The target is thioredoxin from Bacteroidota: MQNVFSYADFSQKMEGHDRVALLIHNPENEFSRCAFRSITEALHLSQTISVFIADVSQVRDIHSVYRIENEPSLLLFVKGELVNVVEGCHESDYFKAMMDHGLSGKN

The starting binder is a nanobody: QVQLQESGGGLVQAGGSLRLSCVASGRTFGISEMVWFRQAPGKERKFVAAIFDTTAYDAESVKGRFTISRDNAKNTVHLQMNSLKPEDTAVYYCHSFLRASRQNYWGKGTQVTVSS

Structure prediction before any mutation:
Amino acid sequence: MQNVFSYADFSQKMEGHDRVALLIHNPENEFSRCAFRSITEALHLSQTISVFIADVSQVRDIHSVYRIENEPSLLLFVKGELVNVVEGCHESDYFKAMMDHGLSGKN
Amino acid sequence: QVQLQESGGGLVQAGGSLRLSCVASGRTFGISEMVWFRQAPGKERKFVAAIFDTTAYDAESVKGRFTISRDNAKNTVHLQMNSLKPEDTAVYYCHSFLRASRQNYWGKGTQVTVSS
Repeated sequence: MQNVFSYADFSQKMEGHDRVALLIHNPENEFSRCAFRSITEALHLSQTISVFIADVSQVRDIHSVYRIENEPSLLLFVKGELVNVVEGCHESDYFKAMMDHGLSGKN
Repeated sequence: QVQLQESGGGLVQAGGSLRLSCVASGRTFGISEMVWFRQAPGKERKFVAAIFDTTAYDAESVKGRFTISRDNAKNTVHLQMNSLKPEDTAVYYCHSFLRASRQNYWGKGTQVTVSS
């Protein structure tokens, strides 16, 4: 997972990627550490999506843009649009399913 | 604005089968995914299976035994549970995310008990 340091940094890094995930991470929160480990495991099984991480101790401007209220939150993007928000910790199987199949922009 | 209602749970002997249903009602426009989770007593809620439009995905622990499917109307999802084991005993919850409201919806759950 690659760190981002601001909303502007994330926006720039998201350009050029068709499918992107952003983890809103709080290292002091056990559920957030749990989600970090599970997503890392899911990425070893599949590498079809670029995953970024925003550590809330360093990055605070993303929450208001996407109205994030909780950590951990995994934001899923297709062509720059937010299509899903996965809250909390889950097993790597679930995160893999969400990242592999994603919401393809079917509306 | 959306309500999810599970049904089909019950008591069954190991090796048996059950078919769970989840019916979505209310403003269901834009539902593209339906997910089954389960929660055993004293344990965290765990992923079981998901369906994205017509593509299904299973947790490793149930692969080959459980099958998720969706009705033509796309408001009802089923979980066919075969070769049941005592470790499948749990409350099974239906879940969906609605993009329009950016909200998660959970059913109240249905109990599945598998006796040895």

All structures and binding effects here are computed, and none has been measured.

The first mutant is E33N, in CDR1 (numbering runs sequentially along each chain). Binder Glu33 hydrogen-bonds to target Asn84. The mutation is predicted to weaken binding. The model finds no reliable pose, so it is only a guess that the shorter side chain cannot reach its partner.

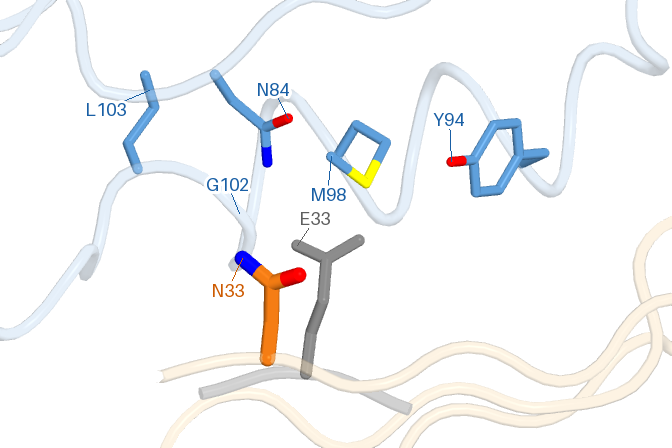
E33N near target Asn84, Tyr94 and Met98, with the old side chain gray, the new one orange and target residues blue. These views use one predicted model apiece and draw its polar contacts as dashes; the text follows the consensus of the predictions, so the two can differ.

D53W/F97V changes CDR2's Asp53, which has no stable contact, and CDR3's Phe97, which rests against target Val83 and Asn84. This mutant comes out behind the starting design in the prediction. With no trustworthy pose, the effects of tryptophan's bulk and the lost phenyl ring cannot be separated.

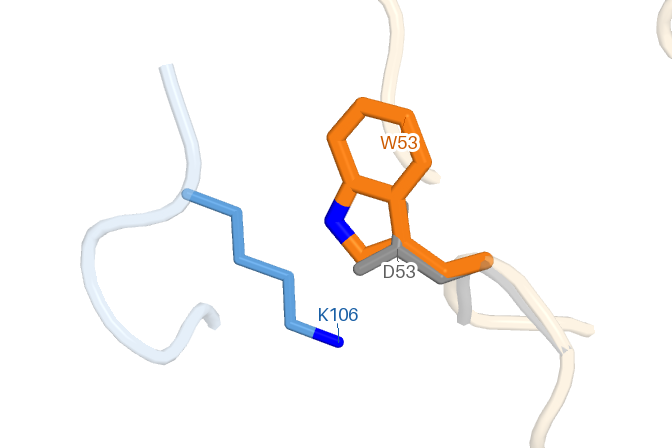
D53W near target Lys106, with the mutant overlaid on the earlier pose.

F97Y/N104Q changes the same Phe97 along with CDR3's Asn104, which only grazes target Val85 and Glu87. Predicted affinity is much higher, and this becomes the incumbent. Tyr97 lies along target Val83, Asn84 and Val85, while Gln104 hydrogen-bonds to the Val85 backbone and leans on Glu87. Both longer side chains probably reach this strand better, though neither is tested alone.

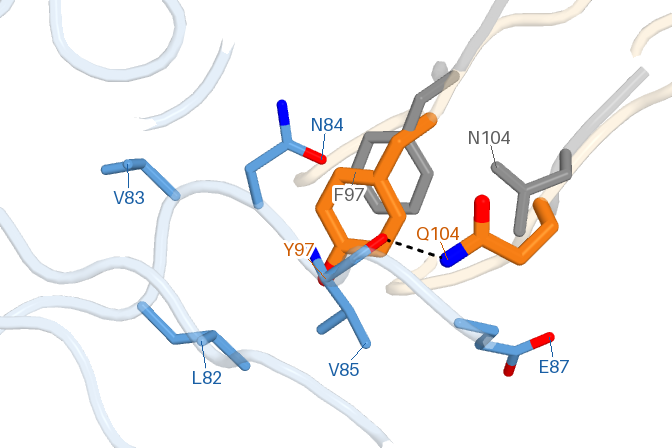
F97Y/N104Q beside target Val83, Asn84, Val85 and Glu87.

E33S/R102I replaces Glu33, still bonded to target Asn84, and CDR3's Arg102. That arginine hydrogen-bonds to the backbone of target Val65, touches Leu82 and sits near the similarly charged Arg67. By the model, the mutant is far less likely to bind. No dependable pose emerges, but the lost hydrogen bonds may outweigh any relief from charge repulsion.

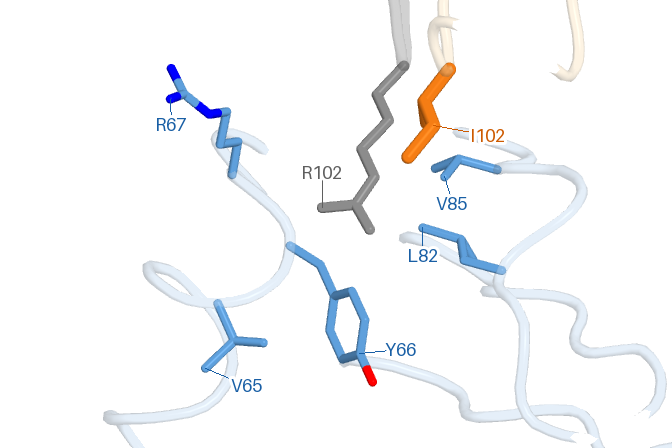
R102I near target Val65, Arg67 and Leu82.

E33N now returns on the Tyr97/Gln104 background, again replacing the partner of target Asn84. It is predicted to strengthen binding and is kept. Asn33 only brushes target Asn84 and Gly102. Elsewhere, the backbone of binder Ser101 gains a hydrogen bond to target Arg67, and binder Phe47 leaves target Asp93. The local contacts don't explain the gain, but the reversal shows how a mutation's predicted effect can depend on its background.

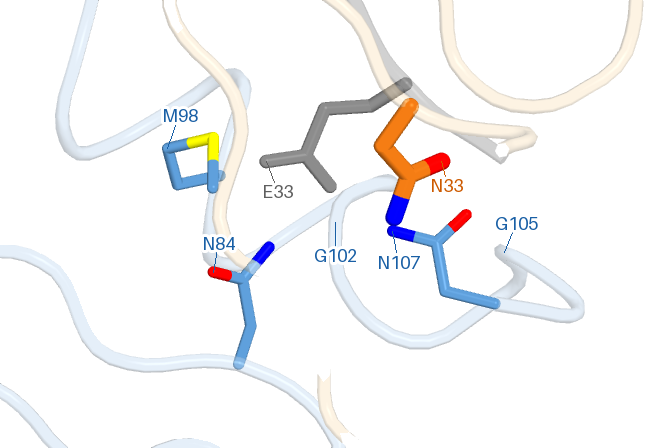
E33N among target Asn84, Met98, Gly102 and Asn107.

S32T/D53G alters two loop residues with no steady hold on the target. The modelled interface deteriorates. Neither new residue engages, and the Ser101 bond disappears as binder Phe47 returns to target Asp93. Glycine may loosen CDR2, but no direct contact accounts for the result.

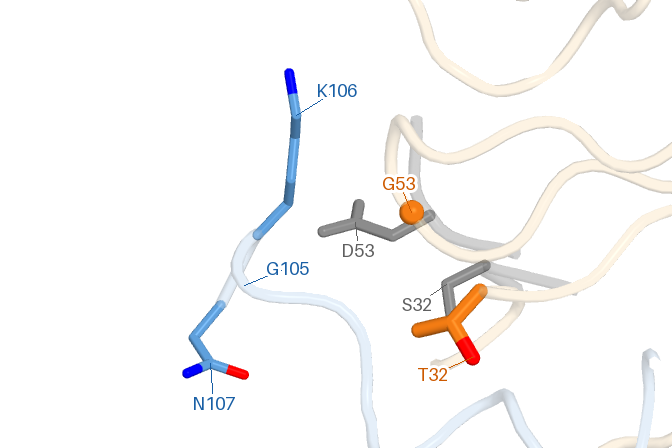
S32T/D53G with target Gly105, Lys106 and Asn107.

In V35L/Q103S, the original Val35 sits against target Tyr94 and Gln103 skims target Arg67. Predicted affinity is much lower. Leu35 still meets Tyr94, while Ser103 has no stable partner. Despite gains elsewhere, binder Phe37 loses target His90, and Tyr97 loses target Val83 and Val85. The larger leucine may be levering the binder out of position.

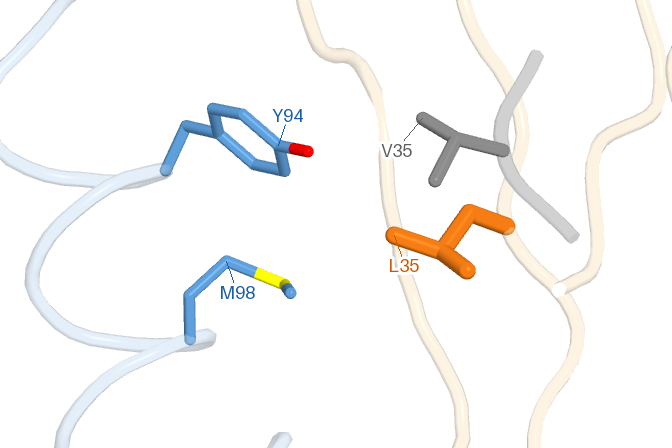
V35L beside target Tyr94 and Met98.

N33L/R99H swaps Asn33, in light contact with target Asn84 and Gly102, and CDR3's Arg99, which lies against target Val83 and Asn107. The pair comes out far behind in the prediction. The model cannot place it with confidence, leaving the cause unresolved.

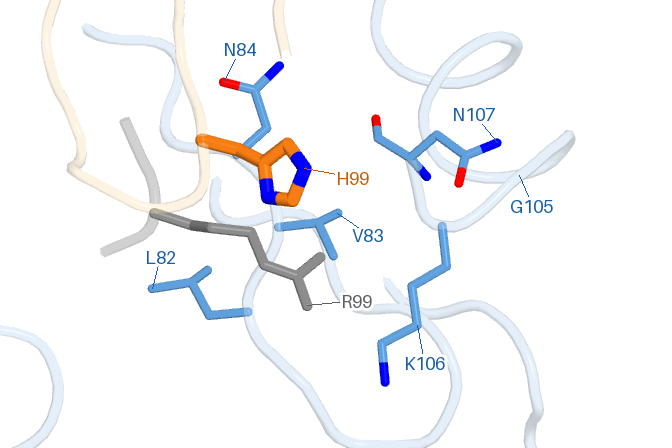
R99H near target Val83, Gly105 and Asn107.

F29S/R102A shrinks CDR1's Phe29, which has no lasting contact, and Arg102, the partner of target Val65 and Leu82. Binding is predicted to weaken sharply. Ser29 stays unengaged, and Ala102 merely grazes target Arg67. Binder Arg99 gains a salt bridge to target Glu81, but Thr55 and Gln104 lose their packing against target His101 and Glu87. Losing Arg102's hydrogen bond is a plausible cause, although Phe29 could also support its own loop.

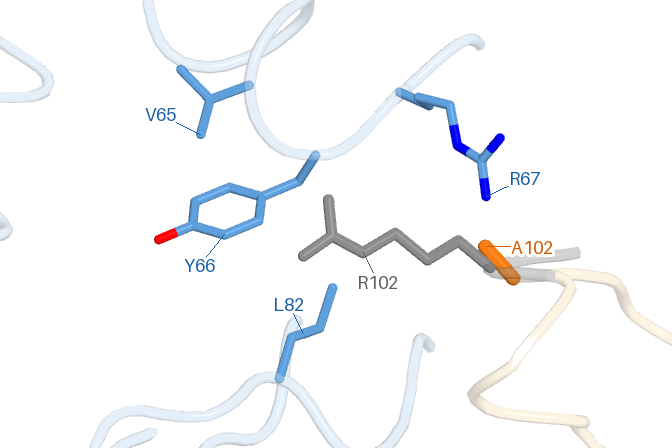
R102A with target Val65, Tyr66, Arg67 and Leu82.

R102L changes only that arginine, bonded to the target Val65 backbone and touching Leu82. The modelled interface deteriorates greatly. Leu102 settles against target Leu82, Val83 and Asn84, and some distant contacts appear, but binder Val35, Phe37 and Tyr97 lose target Tyr94, His90 and Val83, respectively. Leucine's side chain cannot donate a hydrogen bond, so the shift suggests that arginine's polar tip helps orient the binder.

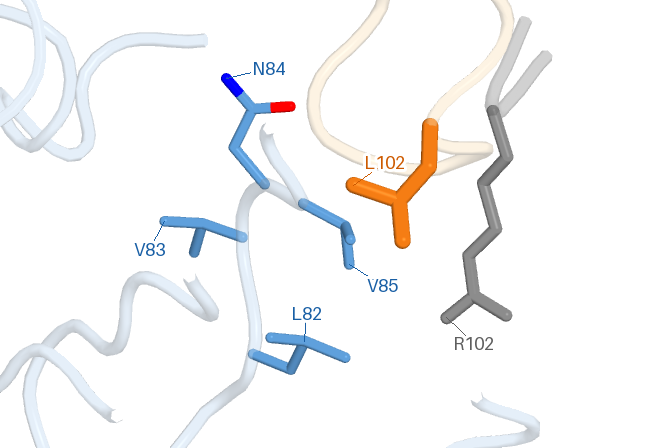
R102L beside target Leu82, Val83 and Asn84, with the old binder overlaid on the new pose.

N33P/Q104H replaces the lightly engaged Asn33 and Gln104, which bonds to the target Val85 backbone and touches Glu87. This mutant is less likely to bind, by the model. His104 keeps the hydrogen bond but loses Glu87, and Pro33 hardly reaches target Asn84. CDR2 also loses contacts with target His101 and Gly102. Either the lost packing or proline's constrained backbone could be responsible.

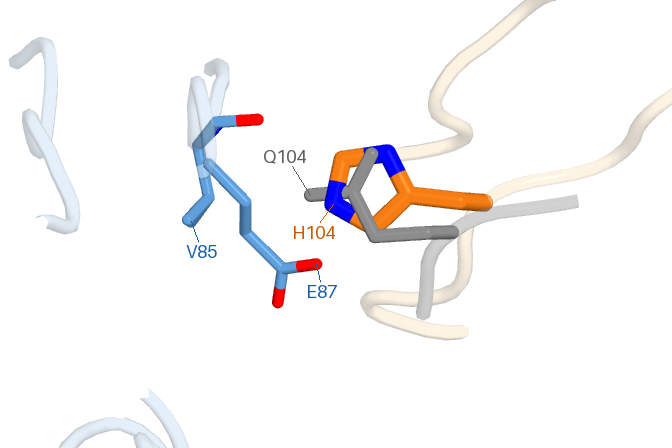
Q104H next to target Val85 and Glu87.

S32T/T55I changes Ser32, which lacks a steady partner, and CDR2's Thr55, which rests on target His101. It comes out ahead in the prediction and becomes the incumbent. Ile55 stays on His101, while Thr32 packs against target Lys106 and forms hydrogen bonds with its backbone and with Asn107. Binder Gly30 and Ser96 also bond to Asn107, although the Ser101 bond is lost. Holding the target's C-terminal tail probably helps, but Thr32 made no such contacts alongside D53G, so the credit belongs to the pair.

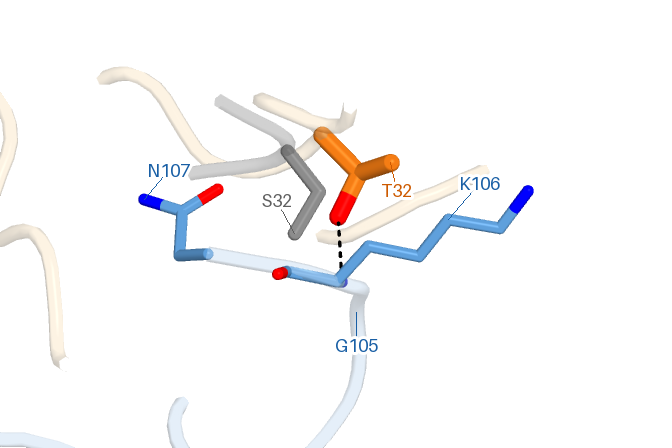
S32T beside target Gly105, Lys106 and Asn107.

I31L/D53G alters CDR1's Ile31, which just reaches target Asn107, and the unengaged Asp53. Predicted affinity is lower than the new incumbent's. Leu31 brushes target Lys106 and Asn107, Gly53 finds no partner, and binder Asn33 and Ser96 lose their hydrogen bonds to Asn107. A change in loop shape may be loosening the tail.

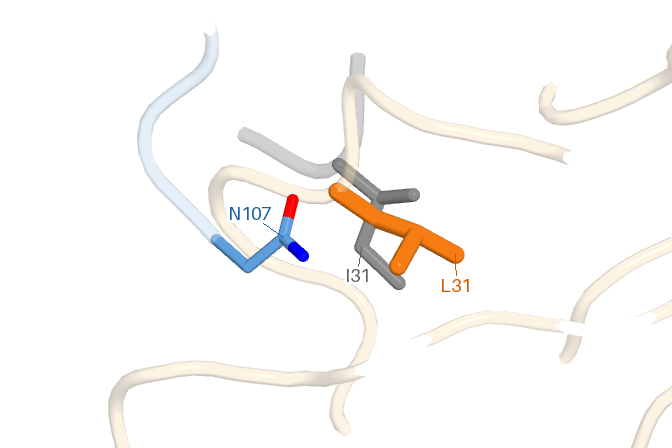
I31L near target Asn107.

I31L/R102L replaces the same Ile31 and Arg102, still bonded to the target Val65 backbone. The model makes this mutant much less likely to bind. Leu102 again lies on target Leu82, Val83 and Asn84, while Leu31 has no stable contact. Binder Tyr57 and Tyr97 gain contacts, but Gly30 and Thr32 lose their bonds to the tail. Given the result for R102L alone, the missing arginine probably contributes.

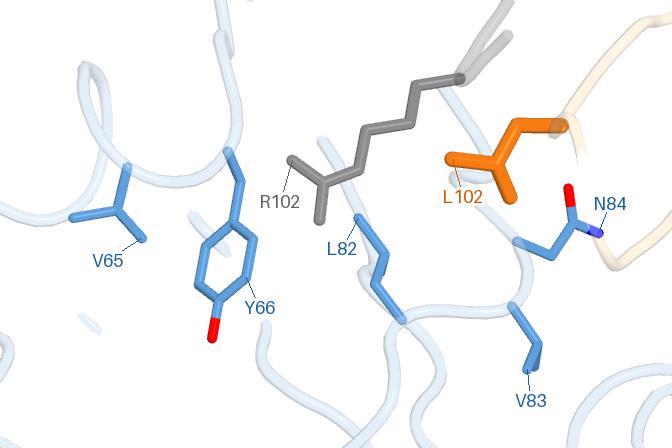
R102L among target Val65, Leu82, Val83 and Asn84.

N33H/R99K changes two residues that now hold the tail. Asn33 hydrogen-bonds with target Ser104 and Asn107, while Arg99 touches target Val83 and bonds to the backbone of Gly105 and Asn107. The pair is predicted to weaken binding. His33 only skims target Asn84, Lys99 keeps Val83 and forms a salt bridge with target Glu81, and binder Thr32 loses its tail bonds. The new charge pair apparently does not make up for that network.

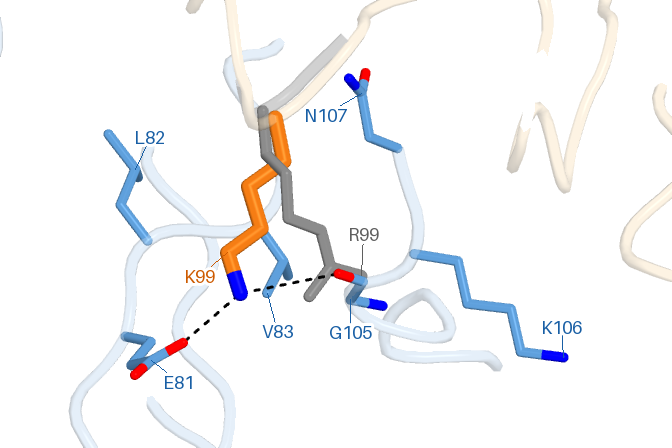
R99K with target Glu81, Val83, Gly105 and Asn107.

F52R replaces the CDR2 ring that nestles against target Ala97, Met98, His101 and Gly102. Predicted affinity is far lower. There is no reliable pose to inspect, but this largely nonpolar patch probably suits a phenyl ring better than a charge that must shed water.

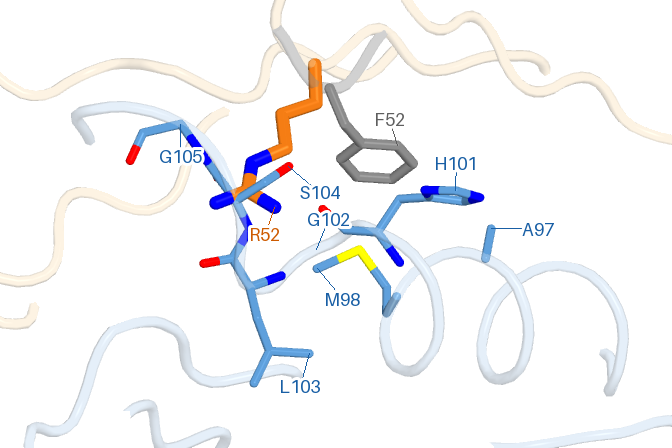
F52R near target Ala97, Met98, His101 and Gly102, with the mutant overlaid on the earlier pose.

D53G/R102L replaces Asp53, still without a steady contact, and Arg102, the donor to the target Val65 backbone. It falls far behind the incumbent in the prediction. No convincing pose appears, though the result agrees with the other Arg102 replacements.

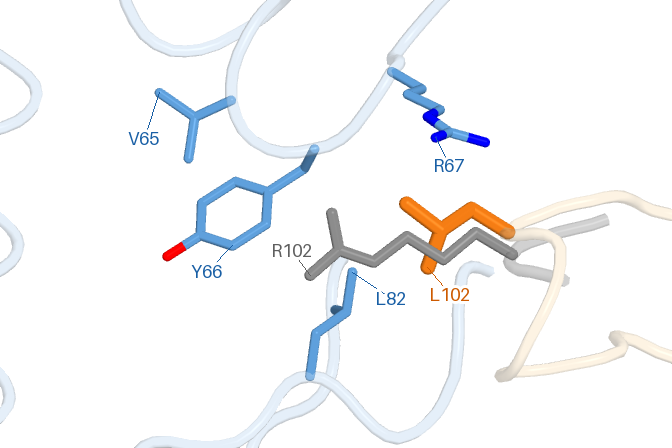
R102L near target Val65, Tyr66, Arg67 and Leu82.

The best design overall carries S32T/E33N/T55I/F97Y/N104Q, with a confidently modelled interface and much higher predicted affinity than the start: QVQLQESGGGLVQAGGSLRLSCVASGRTFGITNMVWFRQAPGKERKFVAAIFDTIAYDAESVKGRFTISRDNAKNTVHLQMNSLKPEDTAVYYCHSYLRASRQQYWGKGTQVTVSS

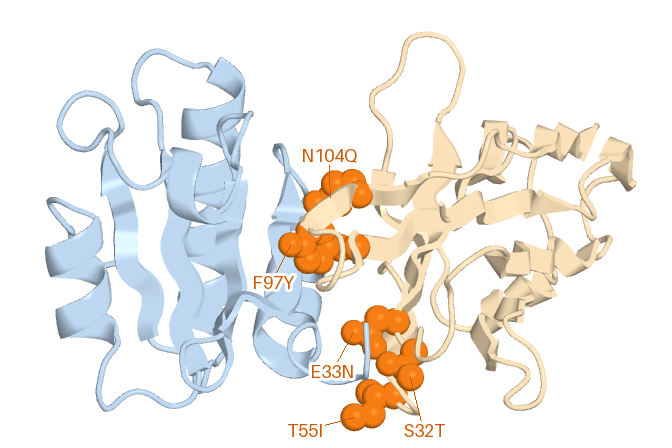
The final complex, with the target pale blue, the binder pale orange and the mutated side chains as orange spheres.

Against this target, the predictions favor a CDR3 that follows the Val83 to Glu87 strand, with tyrosine at binder position 97 and glutamine at 104. They also favor Arg102, a long hydrogen-bond donor that reaches the target Val65 backbone. The target's helix from Asp93 to His101 suits aromatic and aliphatic partners, namely binder Val35, Phe37, Phe47, Phe52, Ile55 and Tyr57, with Lys46 pairing with target Glu91 nearby. The target's tail calls for hydrogen bonds, supplied by binder Gly30, Thr32, Asn33, Ser96 and Arg99.

The clearest things to avoid, by the model, are a nonpolar side chain at binder position 102 and arginine at 52. Extra bulk at 35 and replacements of Asp53 or Arg99 also look unfavorable, though that evidence comes only from double mutants.